Q: The target is retinol dehydrogenase 12 from Schistosomatidae: MDLWLLGISATVGTVFILTMRWLTRRKTVLCNCLSPVGQHAVITGASSGIGRATAFELAKRNWKLTLGCRNMNAAIKVKEEITSLTGNHNISLRLLDLENPQTIKEFVQFLPLPVHVLINNAGAFPKILRPAIYYQDINVTLATNYVGHFFLTSLLLPYLRKSYHETSIYPRVIVVSSSLSKKGTFSTENLFQPYNTTSDLNSNKAYSDSKLACNLFSRELHQRYGSGDNKILDVYCLFTGGMVNTNLFRNTLIKYSPLTQRFIRGLMQLLLKSPSEGCQTIVHCAVSDQVPIHHNNYAQTILTETSGSGMLYNNCTPIDWPANSLDLHLASQLWDYTTDFLKLSVNNNA

The starting design is a 92-residue minibinder: SDYLAEYDRLQEEAERNPGNYKESVRELMRVFIEAARDYDDEYDDEFAEKANQLGEEFIADVDAEYNGGPEAEQVLRDFMEALRPFVEYFSQ

This is the structural model for those sequences.
């Protein structure tokens, strides 16, 4: 009797079923809604990673794209790849350095109109902090992830209002945040302190604080322009998943035994979402007519028809805001402080 | 930081008892999984299940290749050294 052969067969069958469930579950999360041809998306940070994957997915849907990138050489390569693979020739590149408000002004000045979707995707998580000299020496992570996007969005508001009035379709602002925002904590005063070598601020805290600021920004943007009588747009905030800095392991993996190397490579696959997996929530928020309504059920009782604006998304599904993101008074204070802060920063650079 | 201290304690115990490597790997994987989930709740039950499966595959590979021989001790030390930076990262 071949009991061990029956055991091997049952094990292989179980692994296959679990693998197919895992693959199927991930692939069925992305909404496959049709979008009108000729919609225009603006994407920050599109030269690599999740931003590149987002640009590719929208290009396949025949969208017009404007890619705001700091590294123009990388952006040119991304545009060439996307055009070659999709046949989409409606892809514009423009310099956008979120640390430099002058480049943000120029980006908006020459931006093709109308704009239907703004994707605030660019982000920095540097190991070593430095001051952002064009923003009164605040740390570079805050400057890039929050302040630069706030300024860009603020400059675009009149054009988004015009897009709404011309099309009767609410334009969308998509704010890419992080689950690490849950660890953020600040007052408006300490958030904008100049960074120097004596600062008691590390890379992880700077990142978490910057993403909490993005959460509060998206909520306040919704309050001012995404709801009530003044509504001109929809706002979607989202998490793309956890990120591990793979540079921690690049130079040391080779010294280990082959079995250990295989284990670590498998572990890194579990810890990292691919760019195509990571962009799914962004694409869903950009294109779906039914962002987030279709996930309610009877246990959540009767769904009142509301837009999905002002909500937080993960894995193409609405989720609860972290507790630190519920403070609407802080959100309003942060908005007003950032507005005044930018007036000083922009005028001083004139 | 509590996770890294627990990891280091378990690593010391594993080095003193290298023949017990199967349980050592399982205990170290548990600490890693707990640290990751505490760091970021995106690491859910499915992550934990797959991470545990990787640990069991490593155990099976070591068992098949070395059958608990002296080479398994060096591979266990490599494993513990390679996994530690992940626990440290998630313990911040």
């Amino acid at each position: 009797m071949d009991l061990w052969l029956l055991g091997i067969s049952a094990t292989v069958g179980t692994v296959f079923i679990l693998t197919m469930r895992w693959l199927t579950r991930r692939k069925t999360v992305l909404c496959n809604c049709l979008s009108p041809v000729g919609q225009h998306a603006v994407i920050t940070g599109a030269s690599s990673g999740i931003g590149r994957a987002t640009a590719f997915e929208l290009a396949k849907r025949n969208w017009k794209l404007t890619l705001g990138c700091r590294n123009m050489n990388a952006a040119i390569k991304v545009k060439e790849e996307i055009t070659s693979l999709t046949g989409n020739h409606n892809i514009s590149l423009r310099l956008l350095d979120l640390e430099n408000p002058q480049t943000i002004k120029e980006f908006v000045q020459f931006l093709p109109l109308p704009v239907h979707v703004l994707i605030n995707n660019a982000g920095a998580f540097p190991k070593i902090l430095r001051p952002a000299i064009y923003y009164q020496d605040i740390n570079v992570t805050l400057a890039t992830n929050y302040v630069g996007h706030f300024f860009l969005t603020s400059l675009l508001l009149p054009y988004l209002r015009k897009s709404y009035h011309e099309t009767s379709i609410y334009p969308r602002v998509i704010v890419v945040s992080s689950s690490l925002s849950k660890k953020g904590t600040f007052s408006t005063e300490n958030l904008f302190q100049p960074y120097n070598t004596t600062s008691d601020l590390n890379s992880n805290k700077a990142y978490s604080d910057s993403k909490l600021a993005c959460n509060l920004f998206s909520r306040e943007l919704h309050q001012r322009y995404g709801s009530g009588d003044n509504k001109i747009l929809d706002v979607y905030c989202l998490f793309t998943g956890g990120m591990v800095n793979t540079n921690l392991f690049r130079n040391t993996l080779i010294k280990y035994s082959p079995l250990t190397q295989r284990f670590i490579r498998g572990l890194m696959q579990l810890l990292l979402k691919s760019p195509s997996e990571g962009c799914q929530t962004i694409v869903h928020c950009a294109v779906s007519d039914q962002v987030p309504i279709h996930h309610n059920n009877y246990a959540q009782t009767i769904l009142t028809e509301t837009s999905g604006s002002g909500m937080l998304y993960n894995n193409c599904t609405p989720i609860d805001w972290p507790a630190n993101s519920l403070d609407l008074h802080l959100a309003s204070q942060l908005w007003d402080y950032t507005t005044d802060f930018l007036k000083l920063s922009v005028n001083n650079n004139a | 930081s509590d996770y890294l201290a627990e990891y280091d304690r378990l690593q010391e115990e594993a080095e003193r008892n290298p023949g017990n490597y199967k349980e050592s790997v399982r205990e170290l994987m548990r600490v890693f999984i707990e640290a990751a989930r505490d760091y970021d709740d995106e690491y859910d039950d499915e992550f934990a299940e797959k991470a545990n499966q990787l640990g069991e595959e490593f155990i099976a590979d070591v068992d098949a290749e070395y059958n608990g021989g002296p080479e398994a001790e060096q591979v266990l030390r490599d494993f513990m050294e390679a996994l530690r930076p992940f626990v440290e990262y998630f313990s911040q």

How does it sit?

A: All structures and effects here come from computation, not from experiment. Binder F32, F47, L54, F58, F86 and F90 cover a hydrophobic target surface that includes L259, F263, L267 and L271. The binder loop from D40 to Y43 adds polar contacts.

Q: Binder M29 touches target F263, while Y39 touches target L180 and K183. Does M29V/Y39W improve predicted binding?

A: No, it's roughly neutral. V29 still meets target F263, and W39 lies against L180 and V244, so both seem adequate substitutes. The template, meaning the best design so far, stays unchanged.

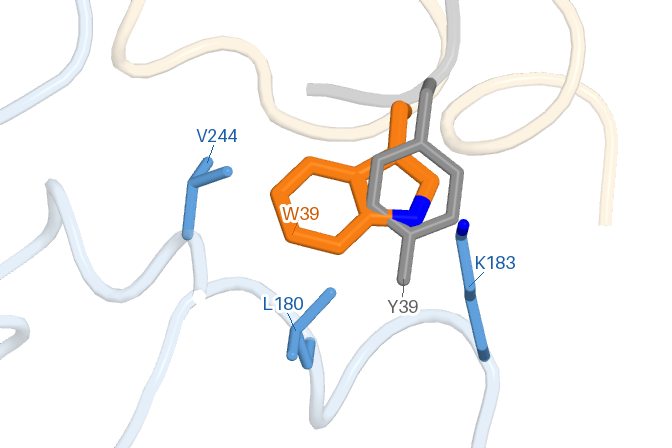
Y39W (old side chain gray, new orange) with target L180, K183 and V244 (blue). Dashes in these pictures mark polar contacts in a single prediction; a bond that most other predictions lack is treated as absent in the text.

Q: Binder K50 rests on target L270, and P85 on target F249. Is K50I/P85L predicted to improve on the template?

A: Yes, and it becomes the template. I50 reaches target L18 and W22 as well as L270, while L85 keeps F249. Isoleucine plausibly suits this greasy patch, and replacing proline may steady the helix, but this step cannot separate the two.

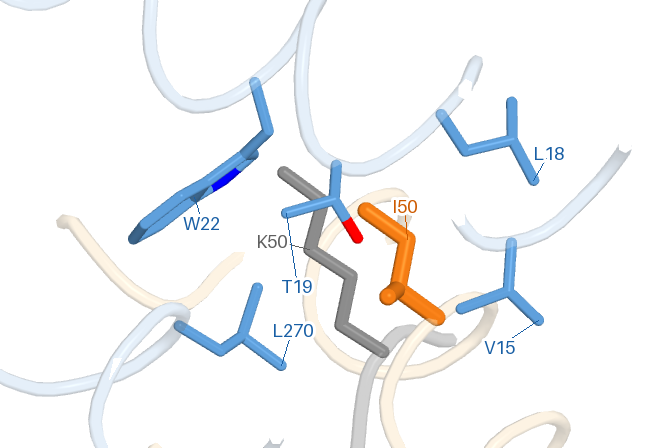
K50I with target L18, W22 and L270.

Q: Binder E42 bonds to target G242 and K273, and A82 touches target Y256 and I264. Should I expect E42D/A82R to leave binding intact, or change it?

A: Expect a large change for the worse. D42 keeps both partners and adds hydrogen bonds to target N314 and N315. R82 adds target T252, but binder E81 loses its salt bridge to target K255. A bulky charge may fit poorly where alanine sat.

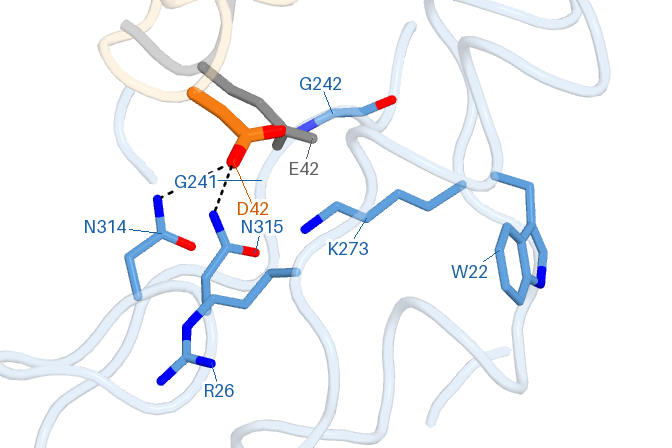
E42D with target G242, K273, N314 and N315.

Q: Binder F32 touches target L267 and L271, and F90 touches target M243 and L271. Is F32D/F90V a poorer predicted binder than the template?

A: Yes, far poorer. The complex cannot be modelled reliably, so the new contacts are unknown. Removing two rings and putting a charge against leucines probably undermines the hydrophobic face.

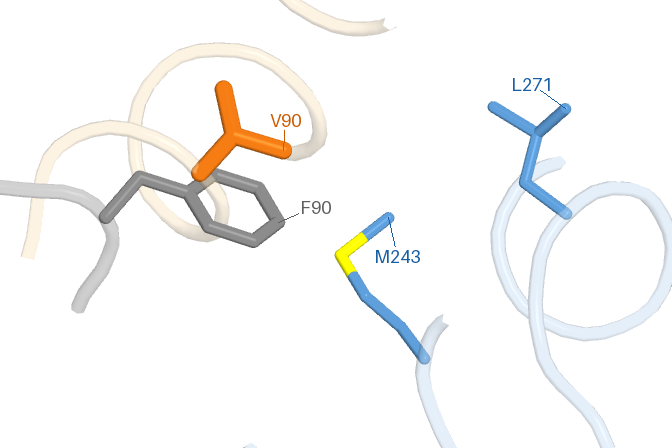
F90V with target M243 and L271.

Q: Binder Y43 touches target G242 and L271 and hydrogen-bonds to the M243 and L271 backbones. Does Y43H/F90Y, which also alters the ring lying on target M243 and L271, improve predicted binding?

A: No, it makes it worse. H43 only grazes target L271, and Y90 keeps L271 but loses M243. Histidine may be too short to make tyrosine's hydrogen bonds.

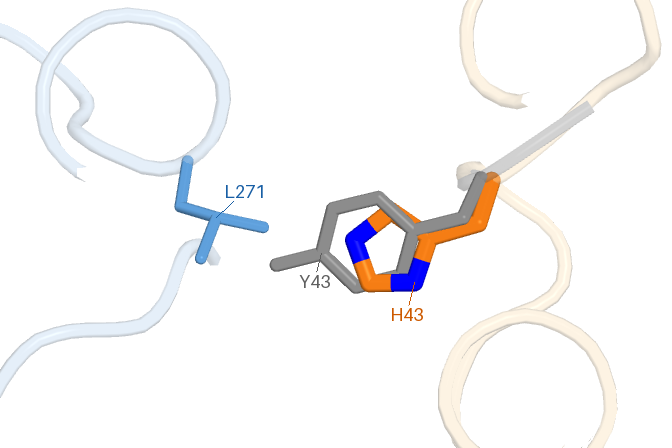
Y43H with target L271, the old binder overlaid on the new pose.

Q: Binder I50 contacts target L18, W22 and L270, and S91 brushes target N204. Is I50V/S91N predicted to be an improvement?

A: No, roughly equal, so the template stands. V50 trades target W22 for I17, and N91 finds no stable partner. A smaller branched hydrophobe apparently serves at position 50.

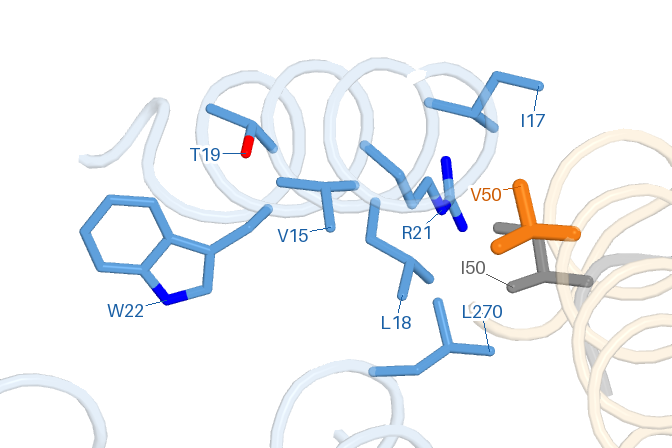
I50V with target I17, L18, W22 and L270.

Q: Binder F58 and F79 share target F263, and F58 also meets L259. Should I expect F58Y/F79K to change binding?

A: Yes, the predicted change is for the worse. The binder sits differently, with Y58 on target L271 and K79 on target L270. Added polarity likely disfavors the original fit around F263.

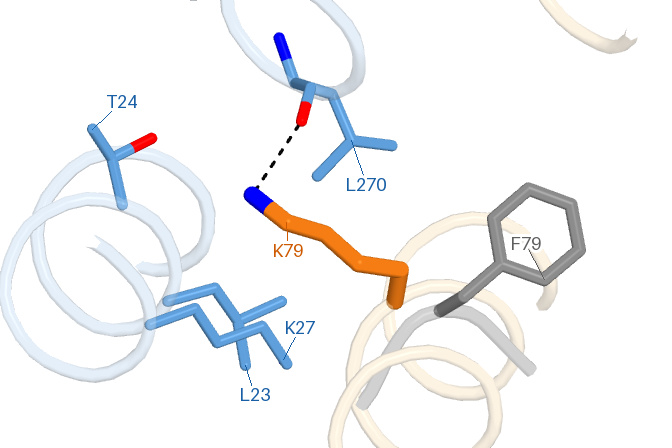
F79K with target L23, T24, K27 and L270, the old binder overlaid on the new pose.

Q: Binder Y43 bonds to the target backbone at M243 and L271, while A51 skims target L270. Is Y43D/A51L a poorer predicted binder?

A: Yes, much poorer. D43 has no lasting contact, and L51 hardly reaches the target. Binder D40 and E42 also lose polar contacts, suggesting that the tyrosine organizes the loop.

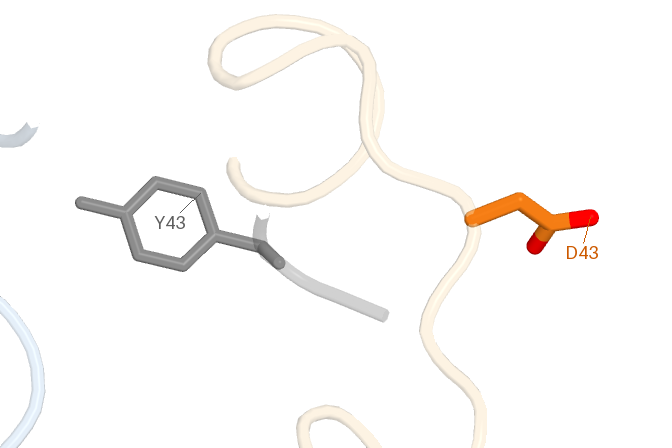
Y43D, the old binder overlaid on the new pose, with no target residue near enough to draw.

Q: Binder E42 pairs with target G242 and K273, and Q53 grazes target V15. Does E42D/Q53N improve predicted binding?

A: Yes, and both mutations join the template. D42 keeps the salt bridge to target K273 and swaps its G242 hydrogen bond for bonds to N314 and N315. N53 settles against target V15. Either could help, and A82R now looks the likelier cause of the earlier loss with E42D.

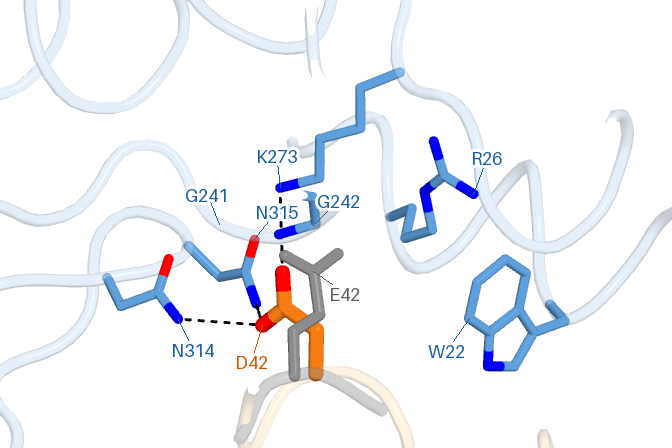
E42D with target G242, K273, N314 and N315.

Q: Binder E46 forms salt bridges with target R21 and R25 and touches W22, while Y66 rests on target L259. Is E46F/Y66H predicted to beat the template?

A: No, it's a step backward. F46 holds no consistent contact, and H66 scarcely meets target L259. Lost charge pairing and looser packing may both contribute.

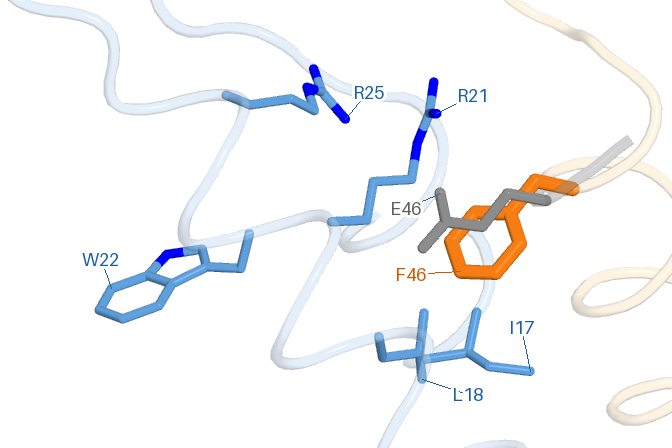
E46F with target R21, W22 and R25.

Q: E46A/F90E replaces that same binder glutamate, plus the ring on target M243 and L271. Should I expect binding to stay intact?

A: No, expect it to become far worse. A46 loses the target arginines, and E90 touches target L272 instead of the ring's partners. A carboxylate is probably ill suited to these nonpolar surroundings.

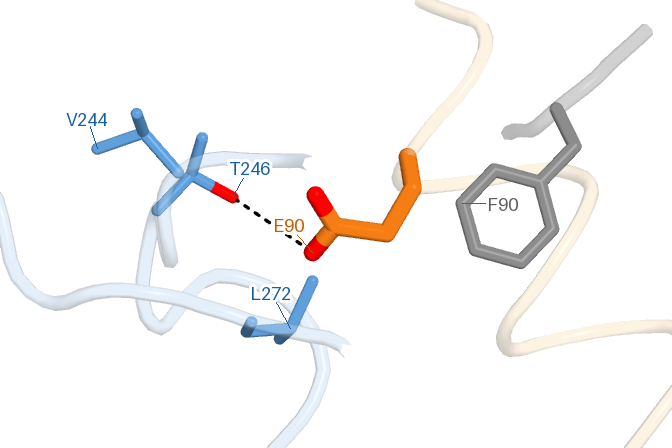
F90E with target V244, T246 and L272, the old binder overlaid on the new pose.

Q: Binder F58 covers target L259 and F263, and Y89 covers target M243 and L248. Is F58Y/Y89A a poorer predicted binder?

A: Yes, poorer. Y58 keeps its partners and adds a hydrogen bond to target T260, whereas A89 nearly loses touch with M243 and L248. The missing ring may explain it, though F58Y could also carry a cost.

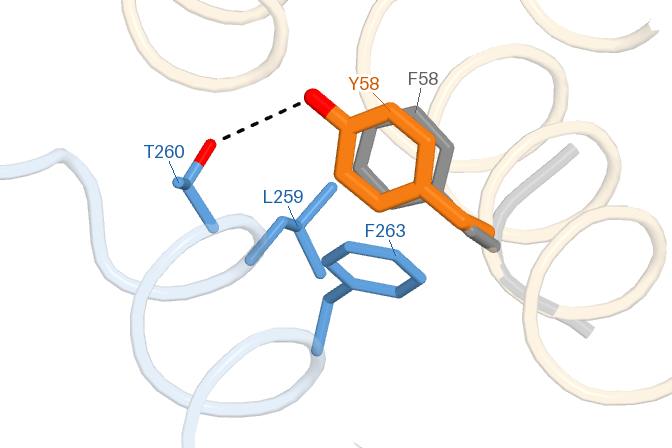
F58Y with target L259, T260 and F263.

Q: Binder Y89 and F90 share target M243 and touch L248 and L271, respectively. Does Y89I/F90Y improve predicted binding?

A: No, it worsens it. I89 retains target L248 and Y90 meets V244 and L271, but neither holds M243, which may be the costly loss.

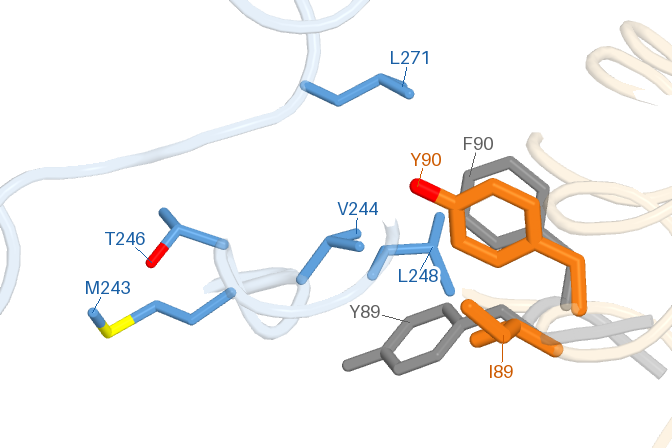
Y89I/F90Y with target M243, V244, L248 and L271.

Q: Binder I50 lies against target L18, W22 and L270, and F58 against target L259 and F263. Is I50Q/F58A a predicted improvement?

A: No, a step backward. The binder shifts, with Q50 keeping only target L270 and A58 only F263. Reduced hydrophobic coverage is the likely reason.

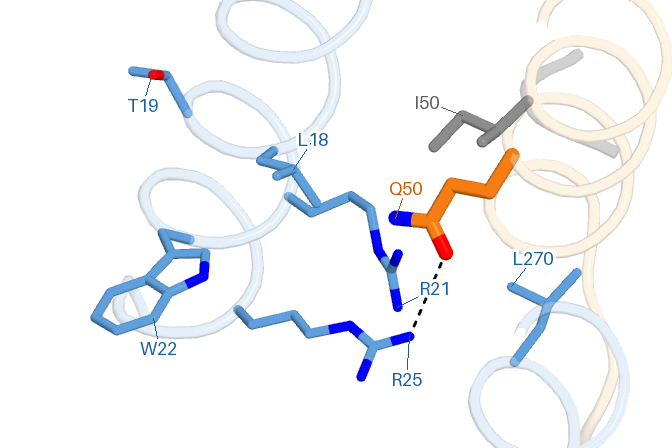
I50Q with target L18, W22 and L270.

Q: Binder Y89 touches target M243 and L248, and Q92 hydrogen-bonds to target N204. Should I expect Y89F/Q92R to leave binding intact, or change it?

A: Expect a change for the better, making this the template. F89 keeps both partners and adds target T246. R92 lies along target F125 and N204, with a backbone hydrogen bond to K183. The hydroxyl seems dispensable and arginine's reach may help, but neither mutation is tested alone.

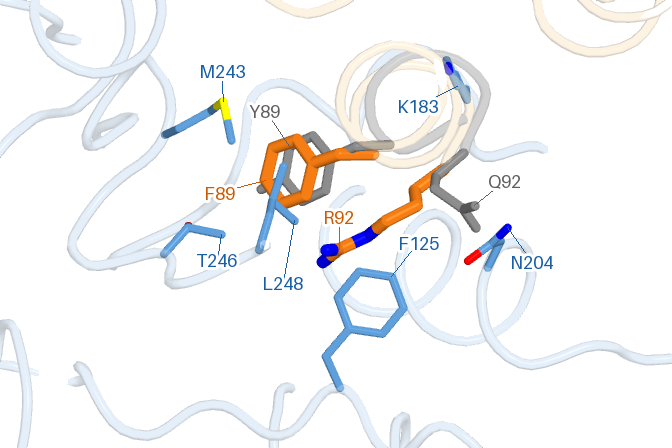
Y89F/Q92R with target F125, K183, N204, M243, T246 and L248.

Q: Binder F86 nestles among target M243, L248, F249, I264, L267, M268 and L271, while S91 brushes target K183 and N204. Is F86K/S91G a poorer predicted binder?

A: Yes, far poorer. K86 retains only target F249, and G91 has no firm contact. Lysine probably cannot replace a ring in this hydrophobic pocket, and glycine may loosen the helix.

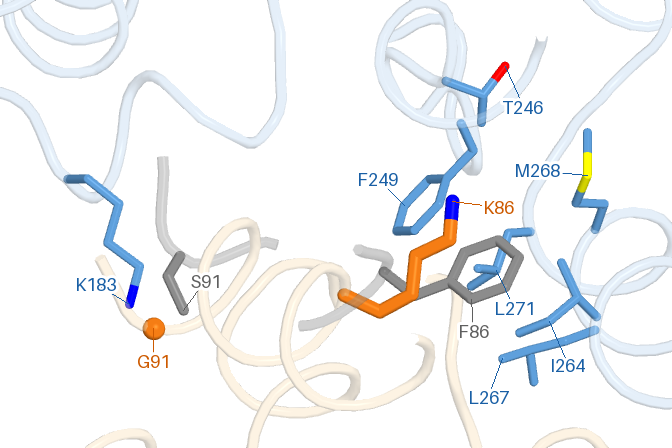
F86K/S91G with target K183, F249, I264, L267, M268 and L271.

Q: Which design is best overall?

A: The one carrying E42D/K50I/Q53N/P85L/Y89F/Q92R. Its interface is confidently modelled, and it is predicted to bind far better than the start: SDYLAEYDRLQEEAERNPGNYKESVRELMRVFIEAARDYDDDYDDEFAEIANNLGEEFIADVDAEYNGGPEAEQVLRDFMEALRLFVEFFSR

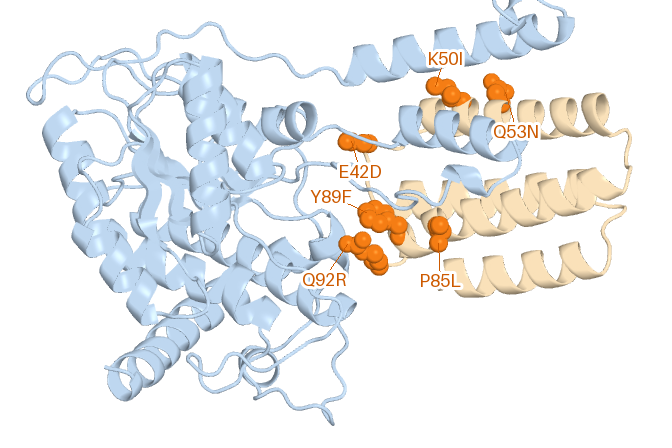
The final complex, target pale blue and binder pale orange, with mutated side chains as orange spheres.

Q: What does this target want from a binder?

A: The predictions favor a broad hydrophobic face. That means phenylalanines at binder positions 32, 58, 79, 86 and 90 against the target helix from L259 to L271, a ring at 89 over target M243 and L248, and isoleucine or valine at 50 between target L18 and L270.

Around that face, they favor binder Y43 bonded to the target backbone, D42 beside target K273, N314 and N315, E46 paired with target R25, and R92 reaching target F125. They disfavor charges at binder positions 32, 79, 82, 86 and 90, tyrosine at 58 or 90, and smaller side chains at 43, 58 or 89. Because every step pairs two mutations, these preferences for single positions remain inferences.